Engineer: An arginine on a helix of our target, an MGMT family protein from Corallococcus, sits among aspartates from a 72-residue minibinder.

The target is: MPPKKPAAAPLPFHESVMHQVRSIPRGEVRSYAQVALYAGRPGGARGVGRELKLLPGTRTQVPWWRVIRSDGTLAPPVAHEQARRLRLEGVTVSERGQVFRVALKDREDG

The starting binder is: SKELLKKLSPRVLREIKRMYIEVREENPDASELELYYGTDEALNEILAENGFEDPTDDELDEVMDKVYLMAQ

Folding the sequences together gives this model.
């Protein structure tokens, strides 16, 4: 009787996050919470942020700027650069005070 | 919750800011993004000591947004 094939081990969280983020098309966005959910850690949105820091010269860049907060805002440490990249892709980003926010229409086009 | 930041006294916010700055000084090669996401264990400890247990990631984001801006 042949042995039952074991279920494939889930990807480590880092690799799962990178896979999810690489799949986001140009001009679309996903939330950190959505990426965390699909990477197998519901409620792990801040963990996604931690994994998205990339070491220079060690791997292909992933489109980290396509990942935003669930309320549409951009994380302050990267907000200016993220808004710049998103606008180049046709995503509308408003700025009021120090808060950058992706327009609702662009969050629902996914 | 959306109310956590409003419930933190200025003293607690200053304690969190001090922790953030200390970690930054201890890790001079860390980026601001690494610090913003990398201090959660100490952040949760300070919050728990002040009566705020099990904050959601959204609640932590709100606190760290404020602390990051205060530390600039």
């Amino acid at each position: 009787m042949p042995p039952k094939k074991p279920a494939a081990a889930p990807l480590p969280f880092h690799e799962s996050v990178m896979h999810q983020v690489r799949s986001i098309p140009r001009g679309e966005v996903r939330s950190y919470a959505q990426v965390a959910l699909y990477a197998g850690r519901p409620g792990g949105a801040r963990g996604v942020g931690r994994e998205l820091k990339l070491l220079p010269g060690t791997r292909t860049q992933v489109p980290w700027w396509r990942v935003i907060r669930s309320d549409g805002t951009l994380a302050p440490p990267v907000a200016h650069e993220q808004a710049r990249r998103l606008r180049l892709e046709g995503v509308t980003v408003s700025e009021r005070g120090q808060v950058f926010r992706v327009a609702l229409k662009d969050r629902e086009d996914g | 919750s959306k109310e956590l930041l409003k419930k933190l006294s200025p003293r607690v916010l200053r304690e969190i800011k001090r922790m953030y700055i200390e970690v930054r000084e201890e890790n001079p090669d860390a980026s601001e993004l690494e610090l913003y996401y990398g201090t959660d264990e100490a952040l949760n400890e300070i919050l728990a000591e002040n009566g705020f247990e099990d904050p959601t990631d959204d609640e932590l984001d709100e606190v760290m947004d404020k602390v990051y801006l205060m530390a600039q």

Analyst: That is target R46, which faces binder helices 3 and 4. Every structure and outcome here is computed, with no experiment behind it. Each round is compared with the parent sequence, the best design so far.

Engineer: Binder D57, on helix 4, touches target R46 and hydrogen-bonds to the backbone of A45 and R46. What happens to binding with D57W?

Analyst: It likely drops sharply, and no reliable bound structure emerges. Bulky tryptophan presumably cannot replace a small acceptor of backbone hydrogen bonds.

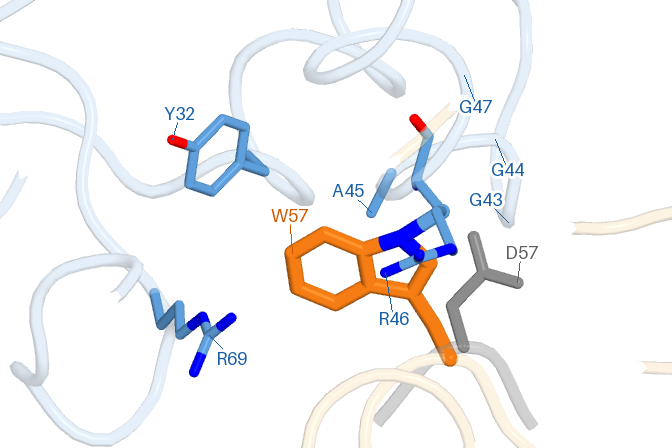
D57W near target A45 and R46, with the old side chain gray, the new one orange and target residues blue. These views use one predicted model apiece and draw its polar contacts as dashes; only those that persist from model to model count as bonds in the text.

Engineer: Binder D40, on helix 3, forms a salt bridge with target R46. Does D40N weaken or strengthen binding?

Analyst: It weakens predicted binding. Asparagine hydrogen-bonds to that arginine but is neutral, suggesting the charge matters.

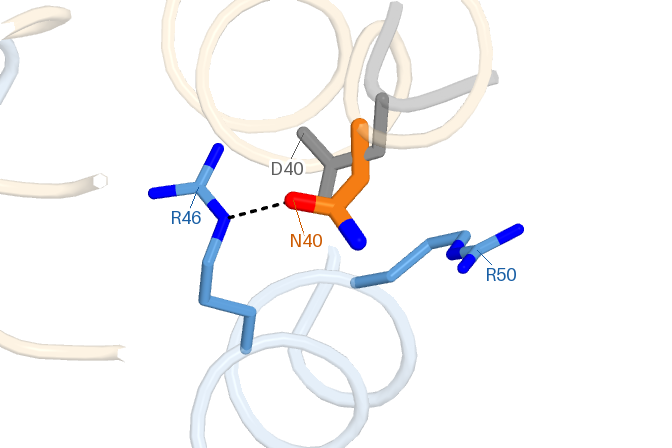
D40N beside target R46 and R50.

Engineer: Binder D65, on helix 4, pairs with target R69 and touches P76. Is D65R a help, a hindrance or neither?

Analyst: A predicted hindrance. The arginine bonds with target D71 and T73 but lies near R69, which loses its hydrogen bond to binder Y36. Repulsion probably outweighs the gains.

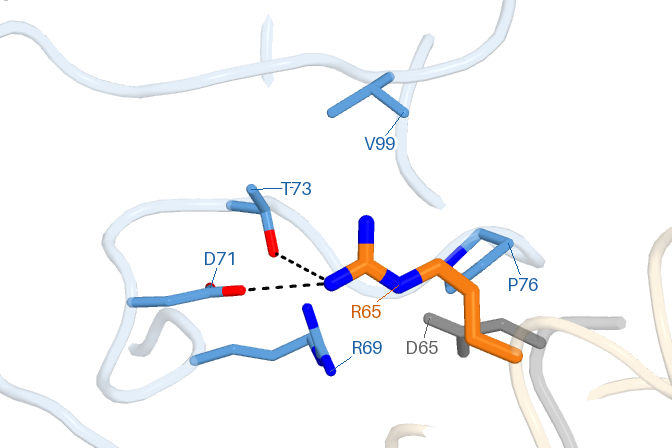
D65R among target R69, D71, T73 and P76.

Engineer: Binder Y36, on helix 3, hydrogen-bonds to target R69 and rests against P76 and P77. Would Y36D bind any differently?

Analyst: Yes, more weakly in the prediction. Those contacts vanish, and a new salt bridge to target R46 apparently cannot compensate.

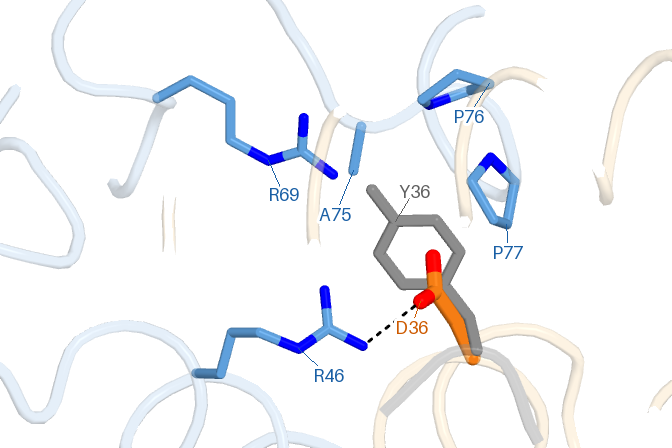
Y36D near target R46, R69, P76 and P77.

Engineer: Binder Y37, on helix 3, lies against target R46, G49 and R50, while binder K7 and E62 make no lasting contact. What happens with K7R, Y37W and E62D together?

Analyst: Binding likely goes up, and all three enter the parent sequence. Tryptophan additionally reaches target Y32, K53 and A75, while the other two stay out of contact. This round alone cannot assign credit.

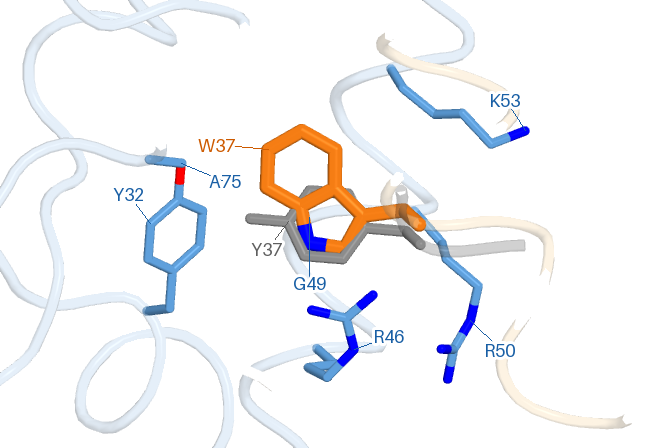
Y37W among target Y32, R46, G49, R50, K53 and A75.

Engineer: Binder W37 now spans that patch. Does reverting it alone, W37Y, weaken or strengthen binding?

Analyst: It weakens modelled binding, so W37 stays. Tyrosine regains a backbone hydrogen bond with target R50 but loses Y32, K53 and A75. This isolates tryptophan's benefit, probably owed to its broader ring.

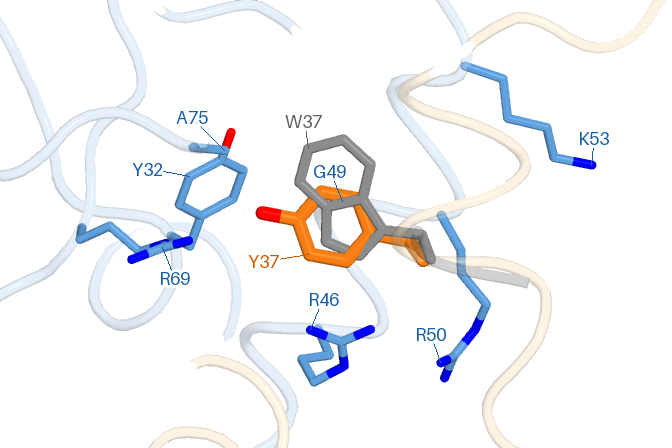
W37Y near target Y32, R50, K53 and A75.

Engineer: Binder Y36 now touches target A75 as well as R69 and the prolines. What is your verdict on Y36H?

Analyst: A large predicted hindrance. Histidine keeps target P77 but loses A75, P76 and the R69 hydrogen bond. Its smaller ring seems too short to span them.

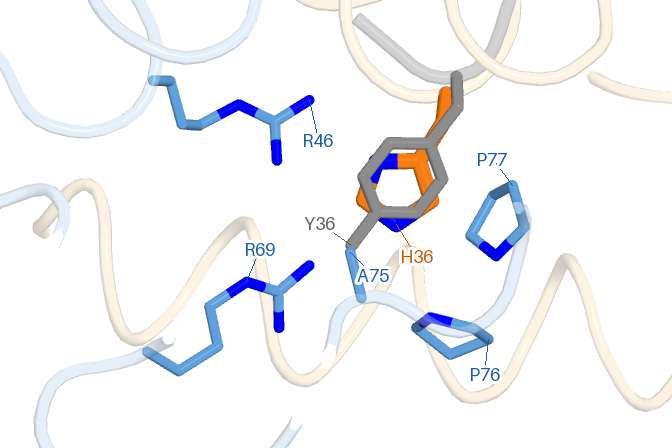
Y36H beside target R69, A75, P76 and P77.

Engineer: Binder D61, on helix 4, forms salt bridges with target R46 and R69. Would D61E bind differently?

Analyst: Yes, far more weakly, as computed. The bridge to target R46 goes, and binder E34 loses touch with target K53. The longer side chain may misplace the charge.

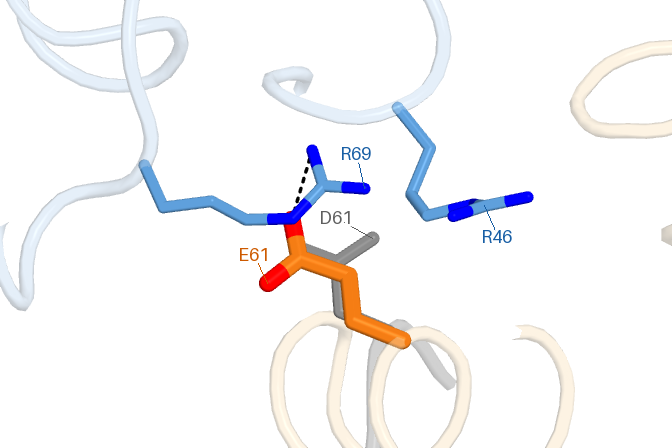
D61E with target R46 and R69.

Engineer: Binder L69, on helix 4, contacts target P76 and Q98. What happens with L69F?

Analyst: Binding likely goes up, and F69 joins the parent sequence. It touches the same residues, while binder Y36 loses target A75 and binder D61 loses its bridge to target R69. A ring may suit the proline, but the contacts don't explain the gain.

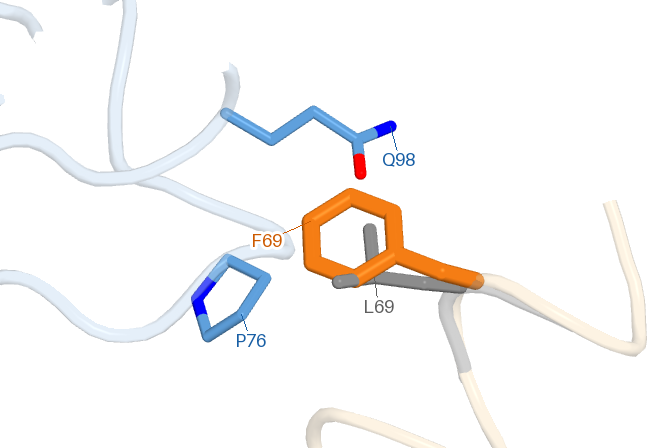
L69F beside target P76 and Q98.

Engineer: Binder R7, on helix 1, has no regular target partner. Does R7K weaken or strengthen binding?

Analyst: Neither; predicted binding holds about steady. Lysine has no partner either, which probably explains it. The parent sequence keeps R7.

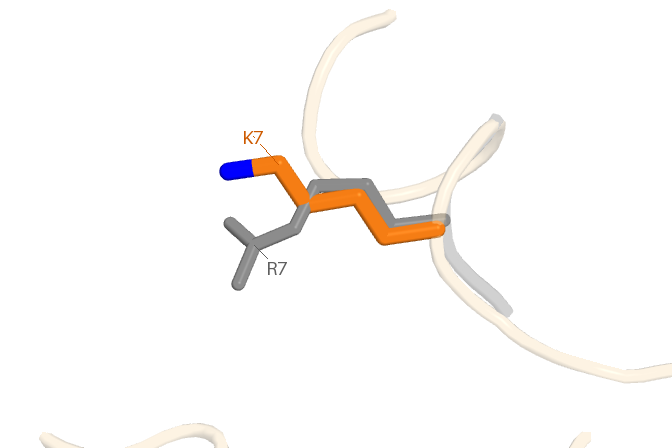
R7K, with no target residue near enough to draw.

Engineer: On helix 3, binder L33 touches target P77 and V78, binder E34 currently has no partner, and binder Y36 meets target R69 and the prolines. Do L33K, E34H and Y36L together help or hinder?

Analyst: They hinder greatly in the prediction. The lysine and histidine both reach target K53, but leucine loses target R69, P76 and a backbone hydrogen bond with R46. Removing the tyrosine plausibly contributes, though no substitution is isolated.

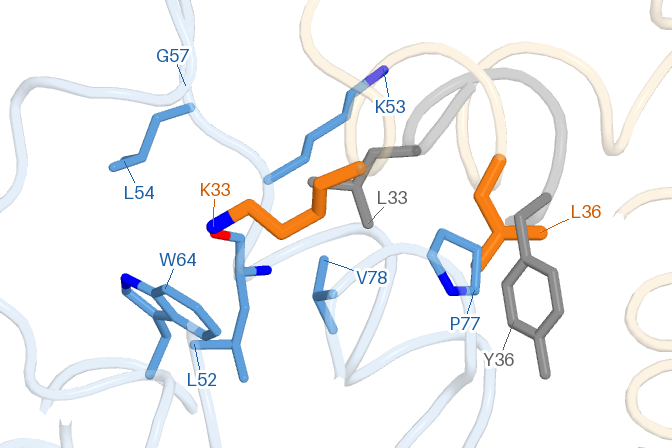
L33K and Y36L near target L52, K53, P77 and V78.

Engineer: On helix 4, binder L60 leans on target R46, and binder Y68 on target P76 and P77. Would L60I and Y68R, with E34Q, bind differently?

Analyst: Yes, far more weakly is the expectation, with no dependable placement on the target. Losing aromatic packing against the prolines could matter, but the effects cannot be separated.

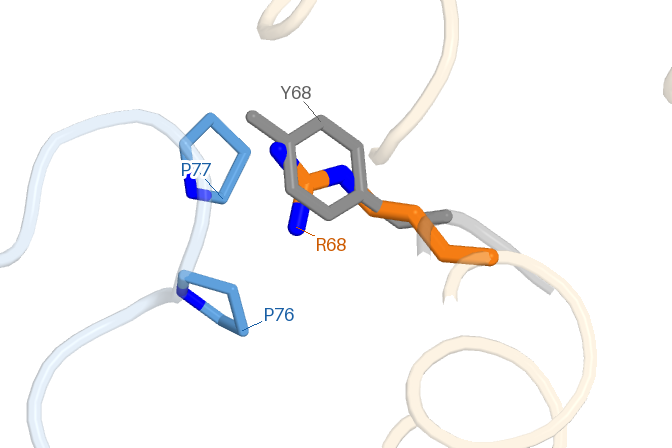
Y68R with target P76 and P77.

Engineer: Binder W37 covers the patch around target G49, binder D61 pairs with target R46, and binder M64, on helix 4, only grazes that arginine. What happens with W37Y, D61Q and M64E?

Analyst: Binding likely falls steeply. The glutamate bridges to target R46, but the glutamine bonds with target R69 and D71, and the tyrosine keeps only target G49. Binder Y36, D40 and D57 also lose contacts, so the new bridge seems insufficient.

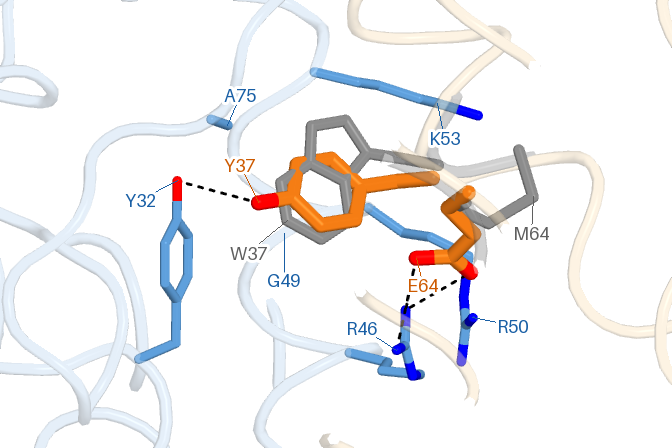
W37Y and M64E near target Y32, R46, G49 and R50.

Engineer: Binder Y36, D57 and L60 all contact target R46. Do Y36M, D57R and L60M together weaken or strengthen binding?

Analyst: They greatly weaken predicted binding, leaving no trustworthy complex. A positive charge beside that arginine is one suspect among several.

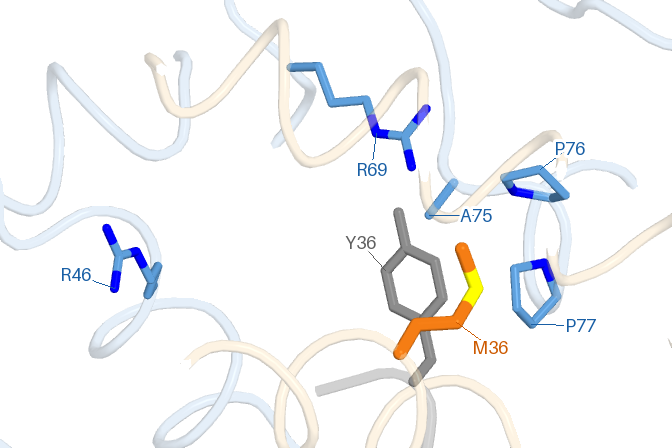
Y36M near target R46, R69, P76 and P77.

Engineer: Binder L33 still sits against target P77 and V78. What is your verdict on L33A?

Analyst: A predicted help, carried into the parent sequence. Alanine touches target K53, binder W37 gains target V78, and binder Y36 regains target A75. The smaller side chain may give both rings room to settle.

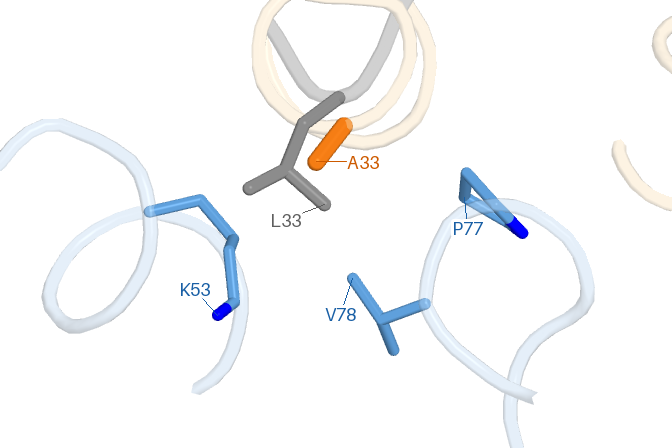
L33A among target K53, P77 and V78.

Engineer: Binder L60 touches target R46, which binder M64 just brushes, and binder D65 pairs with target R69. Would L60K, M64F and D65N change binding?

Analyst: Yes, it is expected to be far weaker, and the bound arrangement becomes uncertain. Extra bulk or a more positive surface facing the arginines could be responsible.

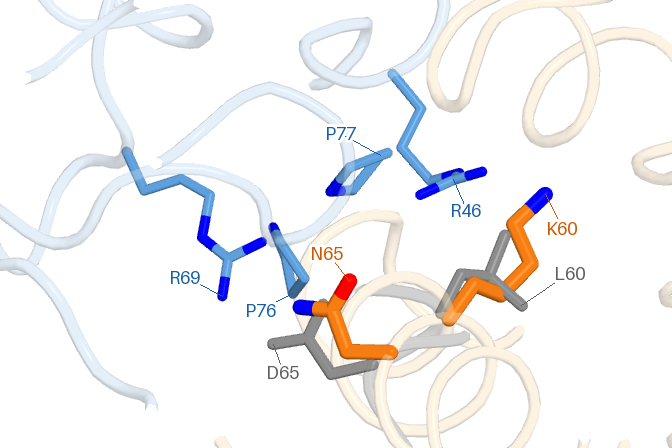
D65N and L60K, laid onto the earlier design's pose, near target R46 and R69.

Engineer: Binder Y36 again spans target R69, A75, P76 and P77. What happens with Y36E?

Analyst: Binding likely goes down a long way. Glutamate forms a salt bridge with target R69 but loses A75 and P76, and binder W37 loses target V78. Charge again seems a poor replacement for this ring.

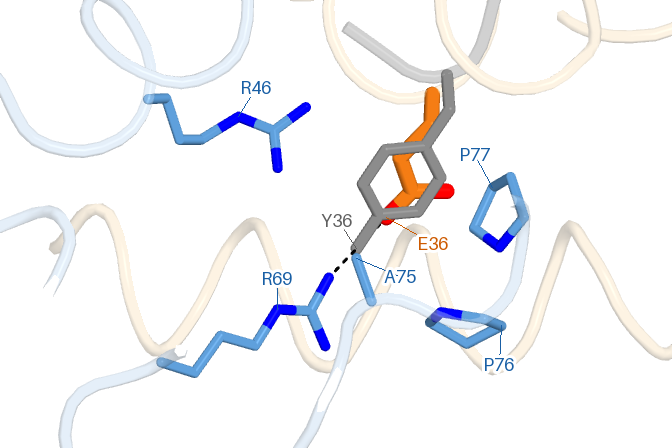
Y36E beside target R69, A75, P76 and P77.

Engineer: Which design comes out best overall?

Analyst: The one carrying K7R, L33A, Y37W, E62D and L69F. Its interface is modelled with confidence, and its predicted binding is far better than the start's.

Its sequence is: SKELLKRLSPRVLREIKRMYIEVREENPDASEAELYWGTDEALNEILAENGFEDPTDDELDDVMDKVYFMAQ

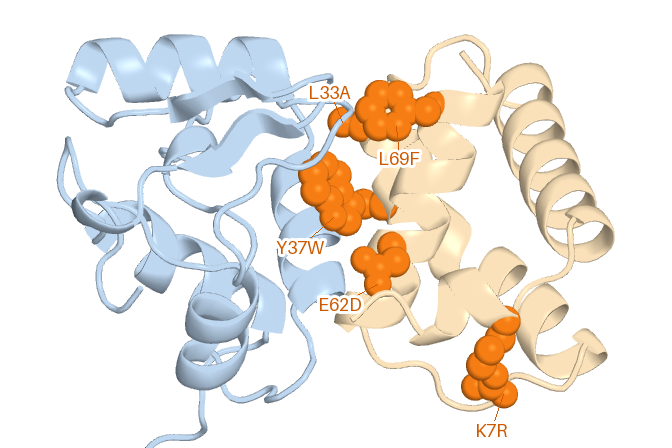
The final complex, with the target pale blue, the binder pale orange and side chains that differ from the start as orange spheres.

Engineer: What does this target want from a binder?

Analyst: The predictions favor aspartates facing its arginines: binder D40 and D61 at target R46, binder D57 at the backbone there, and binder D65 at target R69. They also favor aromatics, with binder Y36, Y68 and F69 against the target's proline loop and binder W37 across the helix around target G49, though Y68 is never changed alone. At binder position 33, alanine fares better than leucine.

They disfavor neutralizing binder D40, lengthening D61, putting bulk at position 57 or bringing positive charge near the target's arginines. Yet acid is not welcome everywhere: at binder position 36, tyrosine is predicted to beat both aspartate and glutamate, as well as histidine.